Q: The target is a tetratricopeptide repeat protein from Brevibacillus laterosporus.

Target sequence: MSVKKKGYRFIIECIKYYRAIILYKTGQHHKAIPLLKECVEEVEDNRRLHRLNMLLEALFEIKNSQLIGELIKSQEKHFPLHVVTPYQHAQLGKYYKFKGTYLIENGQFETDIEFYLKSISFYAMIGSYQDIIECSKDIFYYHVLFRRGVL

Starting binder: GLSVDEIFDLMDFQIFKWFRFAEENDIFEDVFDSDDDDGFEKRDPFYDFPDRYFNSPIDFLVELRKRN

Folding the sequences together gives this model.
Amino acid sequence: MSVKKKGYRFIIECIKYYRAIILYKTGQHHKAIPLLKECVEEVEDNRRLHRLNMLLEALFEIKNSQLIGELIKSQEKHFPLHVVTPYQHAQLGKYYKFKGTYLIENGQFETDIEFYLKSISFYAMIGSYQDIIECSKDIFYYHVLFRRGVL
Amino acid sequence: GLSVDEIFDLMDFQIFKWFRFAEENDIFEDVFDSDDDDGFEKRDPFYDFPDRYFNSPIDFLVELRKRN
Repeated sequence: MSVKKKGYRFIIECIKYYRAIILYKTGQHHKAIPLLKECVEEVEDNRRLHRLNMLLEALFEIKNSQLIGELIKSQEKHFPLHVVTPYQHAQLGKYYKFKGTYLIENGQFETDIEFYLKSISFYAMIGSYQDIIECSKDIFYYHVLFRRGVL
Repeated sequence: GLSVDEIFDLMDFQIFKWFRFAEENDIFEDVFDSDDDDGFEKRDPFYDFPDRYFNSPIDFLVELRKRN
């Protein structure tokens, strides 16, 4: 494929994805989610994980736990074999926080902390201290306050 | 405030402006012509890194819709 054709394909993929985000952020979740699914599947590069995280964010908002679980089971095989860039670390940090939250909501408390810690490890590689703090607050909330019946 | 279709048009225009800038500065030639598909340069513009979220033109346009 020529450089010019690759450039046009790239821009078309971006337009589609941003229209999906606009639909999501304007409250049209029923239109946004199917389009976000298409946007994830049509790319295989570093954009895929970012788009998956956007789709997961939308699914958590509408509480579609079934589709969240299906994505977690099916999409990790597409993750980069070598995590090198800050971009890759940030996106994996975000993903594993979602995975931890999903497992909490399905009653798997001991497994969930493993993935919150994995999220923290990715954020630590890039010095994203605010995200580390947020993950630590979630661990504290679920494993100290919630399990003790404080909340 | 802005309709959803107006938000689409404004966002499409921003993406085409970015595309024009990339063409004029040979950004796509550097990335795609090398046949080195390492993926470092393949990010969705304006939205690809979490700390860039506040500068997203999407969030600005959506917020403008809510206020009008």

All structures and binding effects here are computed predictions, not experimental measurements.

In the binder, Ile15 in helix 1 packs against target Ile11, Cys14, Ile15 and Tyr18, and loop residue Pro50 against target Ala90. Would I15Q/P50A make predicted binding worse or better?

A: Worse. The mutant has no reliable pose. Polar glutamine probably suits that hydrophobic patch poorly, though P50A may contribute.

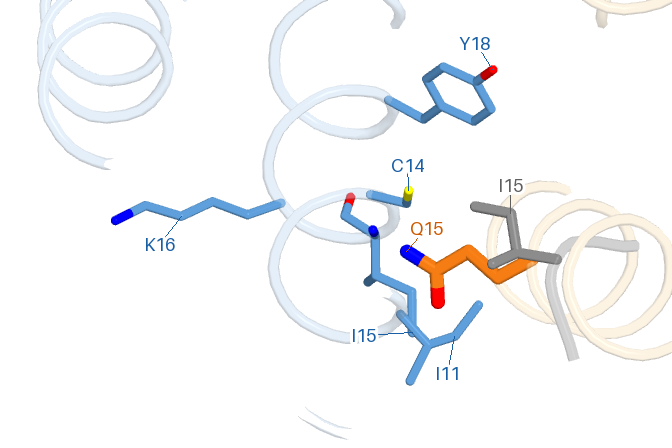
I15Q on the parent's pose, near target Ile11, Cys14, Ile15 and Tyr18, with the old side chain gray, the new orange and target residues blue. These views use one predicted model apiece and draw its polar contacts as dashes; the text follows the consensus of the predictions, so the two can differ.

Q: Binder Ile7 in helix 1 touches target Ile22, while loop residue Phe40 has no steady contact. Is I7V/F40Y predicted to bind worse than the parent sequence?

A: Yes, it is worse, with no dependable placement. Shorter valine may pack less well on target Ile22, but the two mutations cannot be separated.

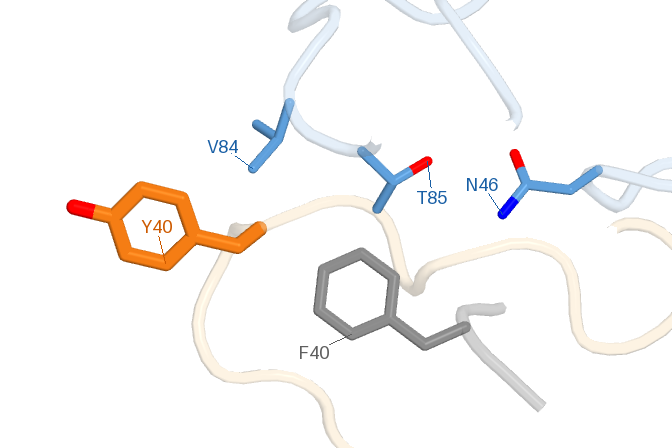
F40Y on the parent's pose, near target Asn46, Val84 and Thr85.

Q: Binder Phe32 in helix 2 lies against target Lys6 and Phe10; Tyr53 in helix 3 lacks a stable contact. Does F32M/Y53R hurt predicted binding?

A: Yes, it hurts, and the pose is uncertain. Flexible methionine may be a poor substitute for a flat ring, or Y53R may disturb the binder itself.

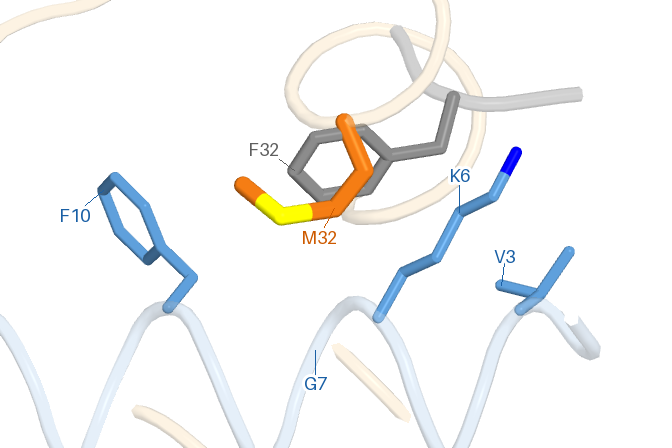
F32M beside target Val3, Lys6, Gly7 and Phe10.

Q: The binder's loop residue Glu41 has no steady contact, and Arg65 in helix 3 grazes target Thr26. Would E41R/R65W weaken or strengthen modelled binding?

A: Strengthen it, so this becomes the parent sequence. Binder Trp65 packs on target Thr26, while Arg41 makes no lasting contact. The pose shifts, bringing binder Pro50 onto target Phe10 and Cys14 and separating binder Arg43 from target Tyr87. The broad tryptophan ring plausibly helps, but neither mutation appears alone.

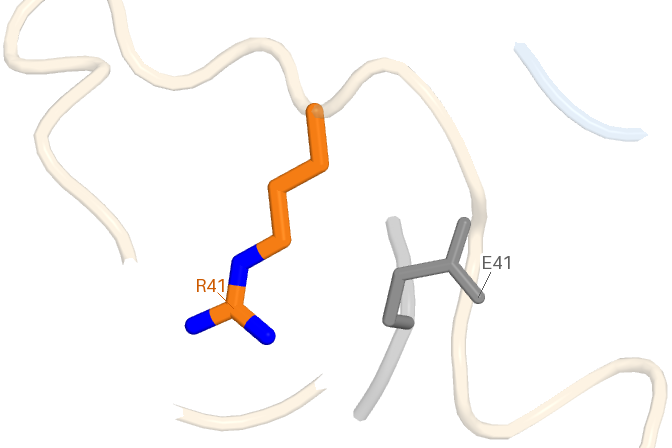
E41R, with the old binder laid onto the new pose and no target residue nearby.

Q: Binder Glu29 in helix 2 touches target Val3, and loop residue Tyr47 now has no steady partner. Is E29K/Y47R expected to bind worse than the parent sequence?

A: Yes, far worse, with no trustworthy pose. Both mutations add positive charge, and the lysines following target Val3 might repel binder Lys29.

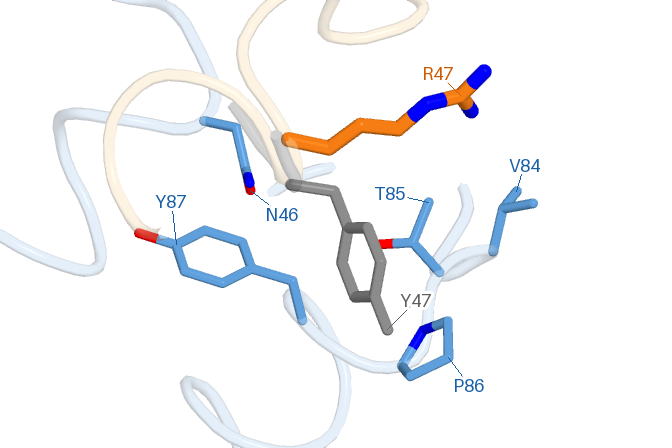
Y47R near target Asn46, Val84, Thr85, Pro86 and Tyr87.

Q: Binder Phe28 in helix 2 rests on target Gly7. Does F28L harm computed binding?

A: Yes, it does. Leucine only brushes target Val3. Glycine has no side chain, leaving a flat patch that a phenyl ring probably covers better than branched leucine.

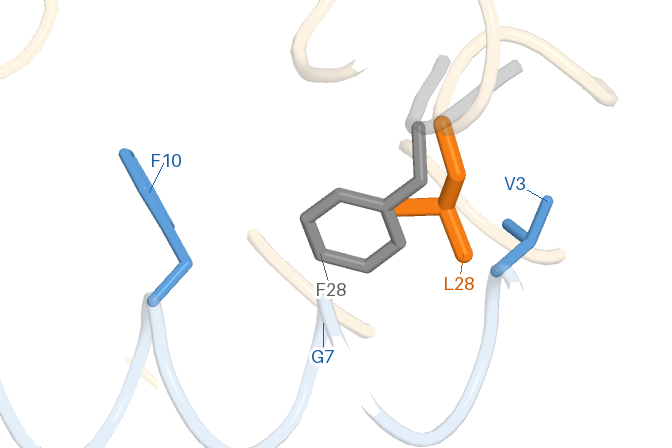
F28L near target Val3, Gly7 and Phe10.

Q: Would F28H, replacing that same ring over target Gly7, make predicted binding worse or better?

A: Worse, and the pose is unreliable. Histidine is flat but smaller and more polar, so this spot seems to need a large hydrophobic face.

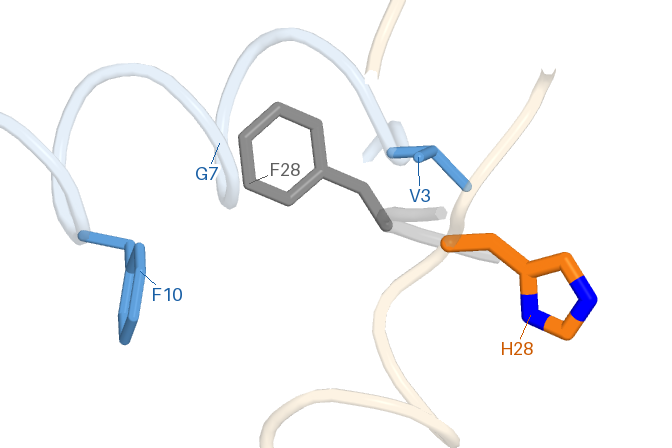
F28H near target Val3, Gly7 and Phe10.

Q: Binder Ile15 now contacts target Ile11, Ile15 and Tyr18. Is I15V a worse binder than the parent sequence in the predictions?

A: No, it is about equivalent, and the parent sequence stays. Valine keeps the same partners, suggesting that a slightly smaller hydrophobic side chain suffices.

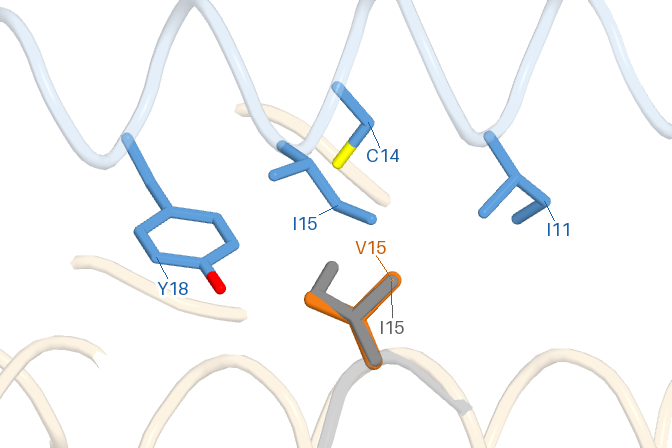
I15V among target Ile11, Cys14, Ile15 and Tyr18.

Q: Binder Asp51 in helix 3 touches target Tyr17, Arg47 and His50 and forms a salt bridge with target Arg51. Does D51E hurt modelled binding?

A: No, it is essentially unchanged, and the mutation is not kept. Glutamate retains only target His50, so the salt bridge appears dispensable.

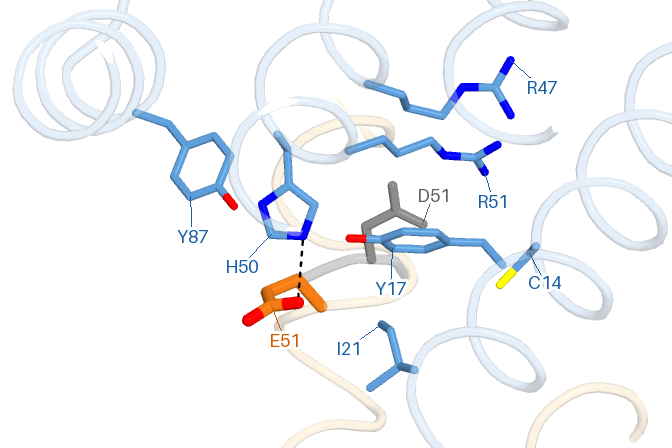
D51E near target Tyr17, Arg47, His50 and Arg51.

Q: Binder Glu23 in helix 1 skims target Lys4 and Tyr8, while Phe32 covers target Lys6, Gly7 and Phe10. Would E23M/F32I lower or raise predicted affinity?

A: Lower it greatly, leaving no convincing pose. Isoleucine lacks a flat face for target Gly7, and methionine removes a negative charge near target Lys4. Either could matter.

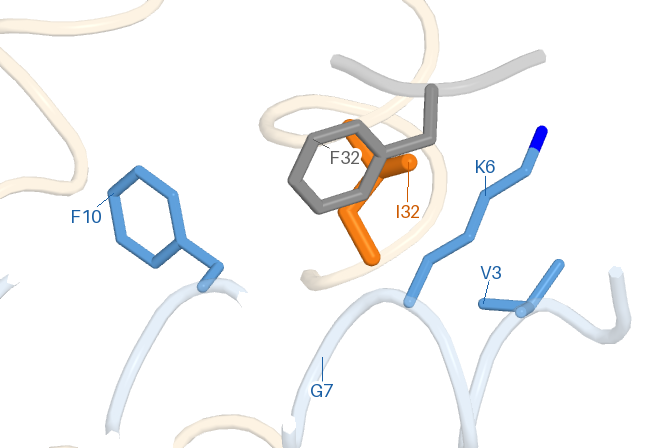
F32I beside target Val3, Lys6, Gly7 and Phe10.

Q: Is I15D/E23F predicted to bind worse than the parent sequence? It replaces binder Ile15, against target Ile11, Ile15 and Tyr18, and Glu23, loosely beside target Lys4 and Tyr8.

A: Yes, far worse, without a settled pose. Burying charged aspartate in a hydrophobic patch is probably costly, although E23F may share responsibility.

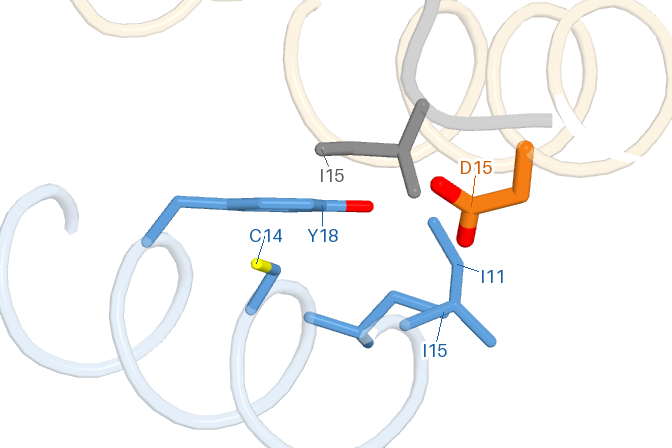
I15D on the parent's pose, among target Ile11, Cys14, Ile15 and Tyr18.

Q: Binder Pro57 in helix 3 has no steady target contact. Does P57R hurt predicted binding?

A: No, it helps greatly and joins the parent sequence. Arginine has no steady contact either, but elsewhere binder Asp33 reaches target Val3, and binder Tyr47 meets target Phe10 and Arg47, while binder Pro50 leaves target Phe10 and Cys14. Removing proline may let the helix and neighboring loop settle differently; the contacts alone do not explain the gain.

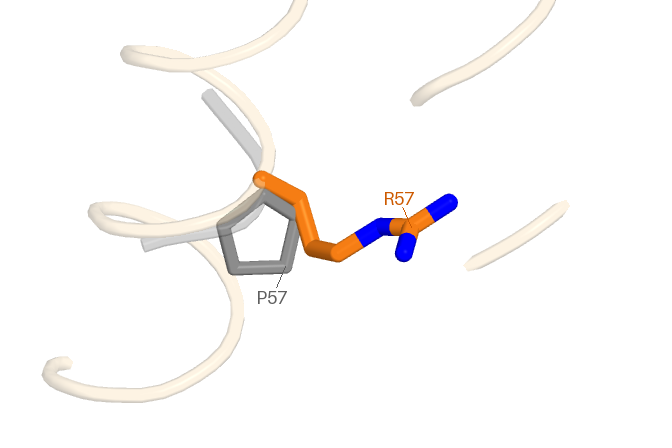
P57R, with no target residue close enough to draw.

Q: Binder Phe32 packs on target Lys6, Gly7 and Phe10, with a backbone hydrogen bond to that lysine. Loop residue Asp48 touches target Tyr87. Would F32W/D48V make computed binding worse or better?

A: Better, and both mutations are carried forward. Binder Trp32 covers target Val3, Lys6 and Gly7, binder Phe28 gains target Phe10, and binder Val48 has no steady partner. A larger ring plausibly suits this flat surface, though D48V could contribute.

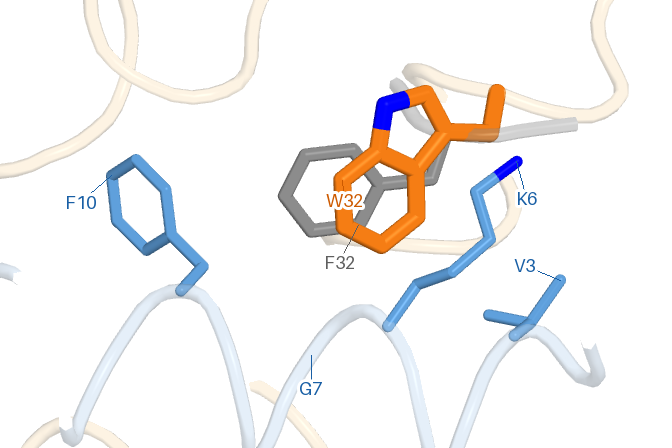
F32W beside target Val3, Lys6, Gly7 and Phe10.

Q: Binder Asp51 now hydrogen bonds to target Tyr18. Is D51H expected to bind worse than the parent sequence?

A: No, it is comparable, and aspartate stays. Histidine only grazes the tyrosine, so that hydrogen bond probably adds little.

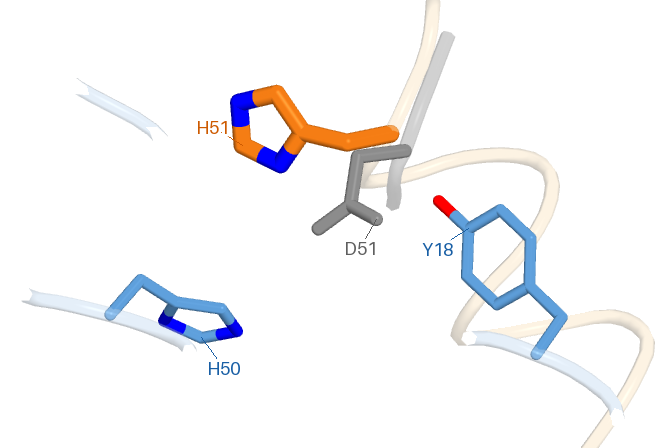
D51H near target Tyr18 and His50.

Q: Does I15L/D51H harm predicted binding? Binder Ile15 touches target Ile11, Ile15 and Tyr18, and Asp51 bonds to that same tyrosine.

A: No, it barely changes, and neither mutation is kept. Leucine holds those partners and adds target Cys14, while histidine brushes target Tyr18. Position 15 appears to accept several aliphatic shapes.

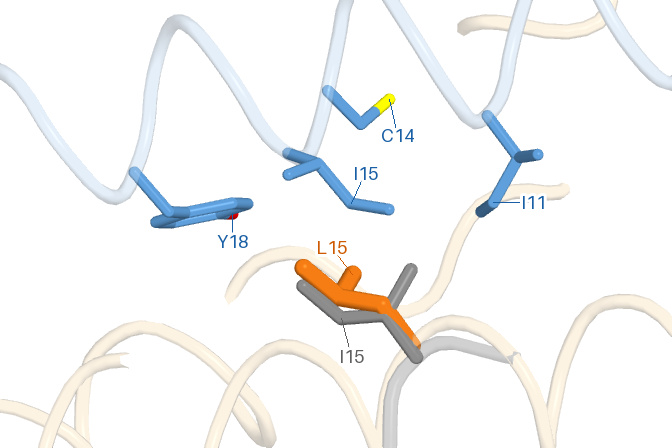
I15L among target Ile11, Cys14, Ile15 and Tyr18.

Q: Binder Ile7 still packs against target Ile22. Would I7P weaken or strengthen modelled binding?

A: Weaken it sharply, with no reliable pose. Proline cannot donate a backbone hydrogen bond, so it probably distorts helix 1 as well as reducing hydrophobic packing.

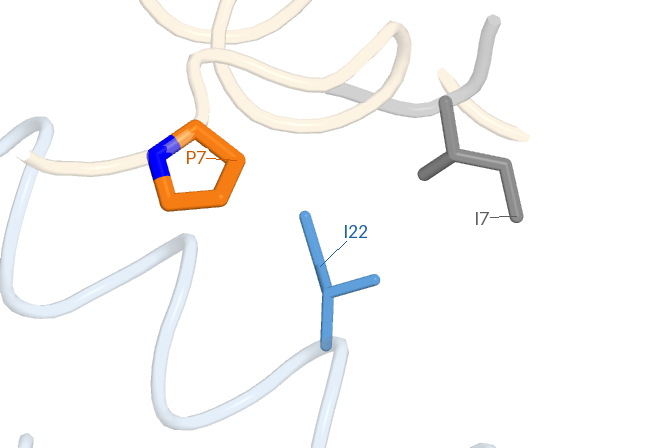
I7P on the parent's pose, beside target Ile22.

Q: Binder Phe28 now covers target Gly7, Phe10 and Ile11. Binder Tyr47 hydrogen bonds to target Asn46 and Thr85 and packs on target Asn46 and Tyr87. Is F28L/Y47N predicted to bind worse than the parent sequence?

A: Yes, it is worse. Leucine just reaches target Val3, and asparagine holds no steady contact. F28L alone hurts in an earlier parent, so the cost of Y47N is unclear.

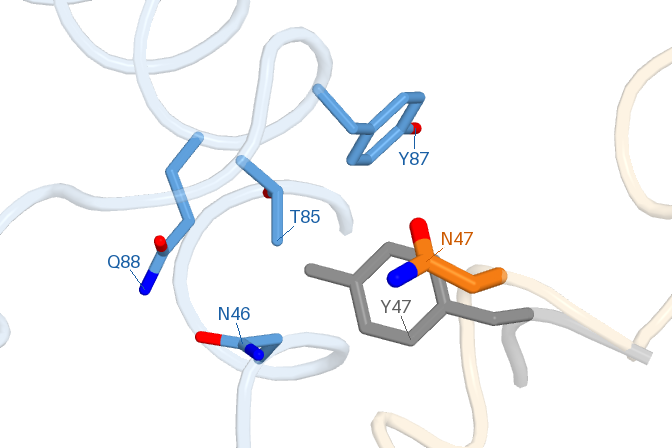
Y47N near target Asn46, Thr85, Tyr87 and Gln88.

Q: The binder's loop residue Asp37 has no stable contact, and Asp51 bonds to target Tyr18. Does D37E/D51H hurt computed binding?

A: No, it is essentially unchanged, and the parent sequence stands. Glutamate also finds no steady partner, and histidine keeps the hydrogen bond here. Both positions seem tolerant.

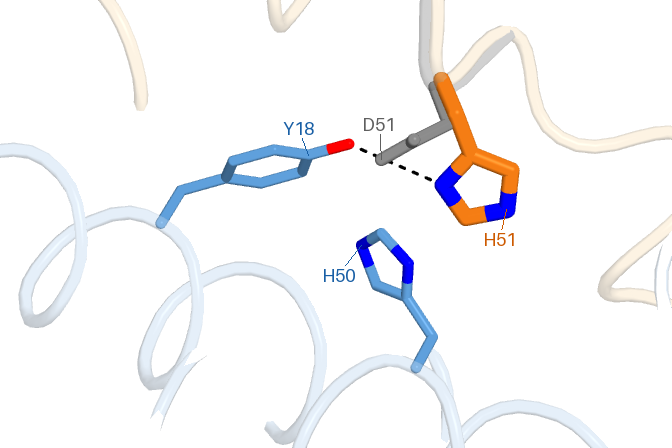
D51H, in the D37E/D51H mutant, near target Tyr18 and His50.

Q: Would F28L/D51H make predicted binding worse or better? It replaces binder Phe28, over target Gly7, Phe10 and Ile11, and Asp51, bonded to target Tyr18.

A: Worse. Histidine keeps the hydrogen bond, but leucine has no steady contact. Since D51H alone is neutral, losing the phenyl ring is the likely cause.

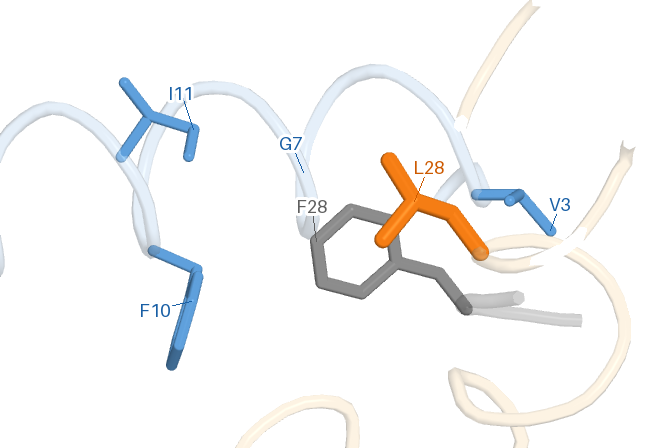
F28L near target Val3, Gly7, Phe10 and Ile11.

Q: Which design is best overall?

A: The one carrying F32W/E41R/D48V/P57R/R65W, predicted to bind far better than the start, with a confidently modelled interface.

Final binder: GLSVDEIFDLMDFQIFKWFRFAEENDIFEDVWDSDDDDGFRKRDPFYVFPDRYFNSRIDFLVELWKRN

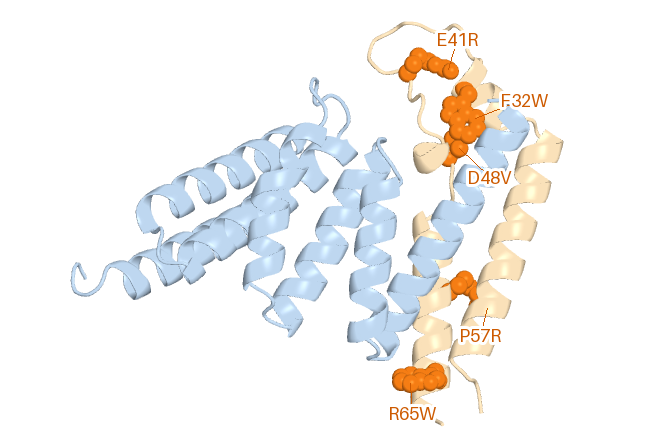
The final complex, with the target pale blue, the binder pale orange and side chains that differ from the start as orange spheres.

Q: What does this target want from a binder?

A: The predictions favor hydrophobic coverage along the target helix from Val3 to Thr26. Around target Gly7, they favor large, flat rings: phenylalanine at binder position 28 and, less certainly, tryptophan at 32. Binder position 15 suits isoleucine, valine or leucine against target Ile11, Ile15 and Tyr18. Binder Ile7 packs on target Ile22, and Trp65 on target Thr26.

Binder Phe8, Phe16, Phe19 and Ile58 extend the packing, and binder Asp12 and Asp59 form salt bridges with target Arg19 and Lys25, though no mutant tests these. Binder Tyr47 adds hydrogen bonds of uncertain value, while position 51 accepts aspartate, glutamate or histidine.

The predictions disfavor leucine or histidine at binder position 28 and proline at 7. They strongly prefer arginine to proline at 57, despite its lack of steady target contact. On the weaker evidence of paired mutations, they also discourage polar or charged residues at 15, nonaromatic residues at 32, and added positive charge at 29 and 47.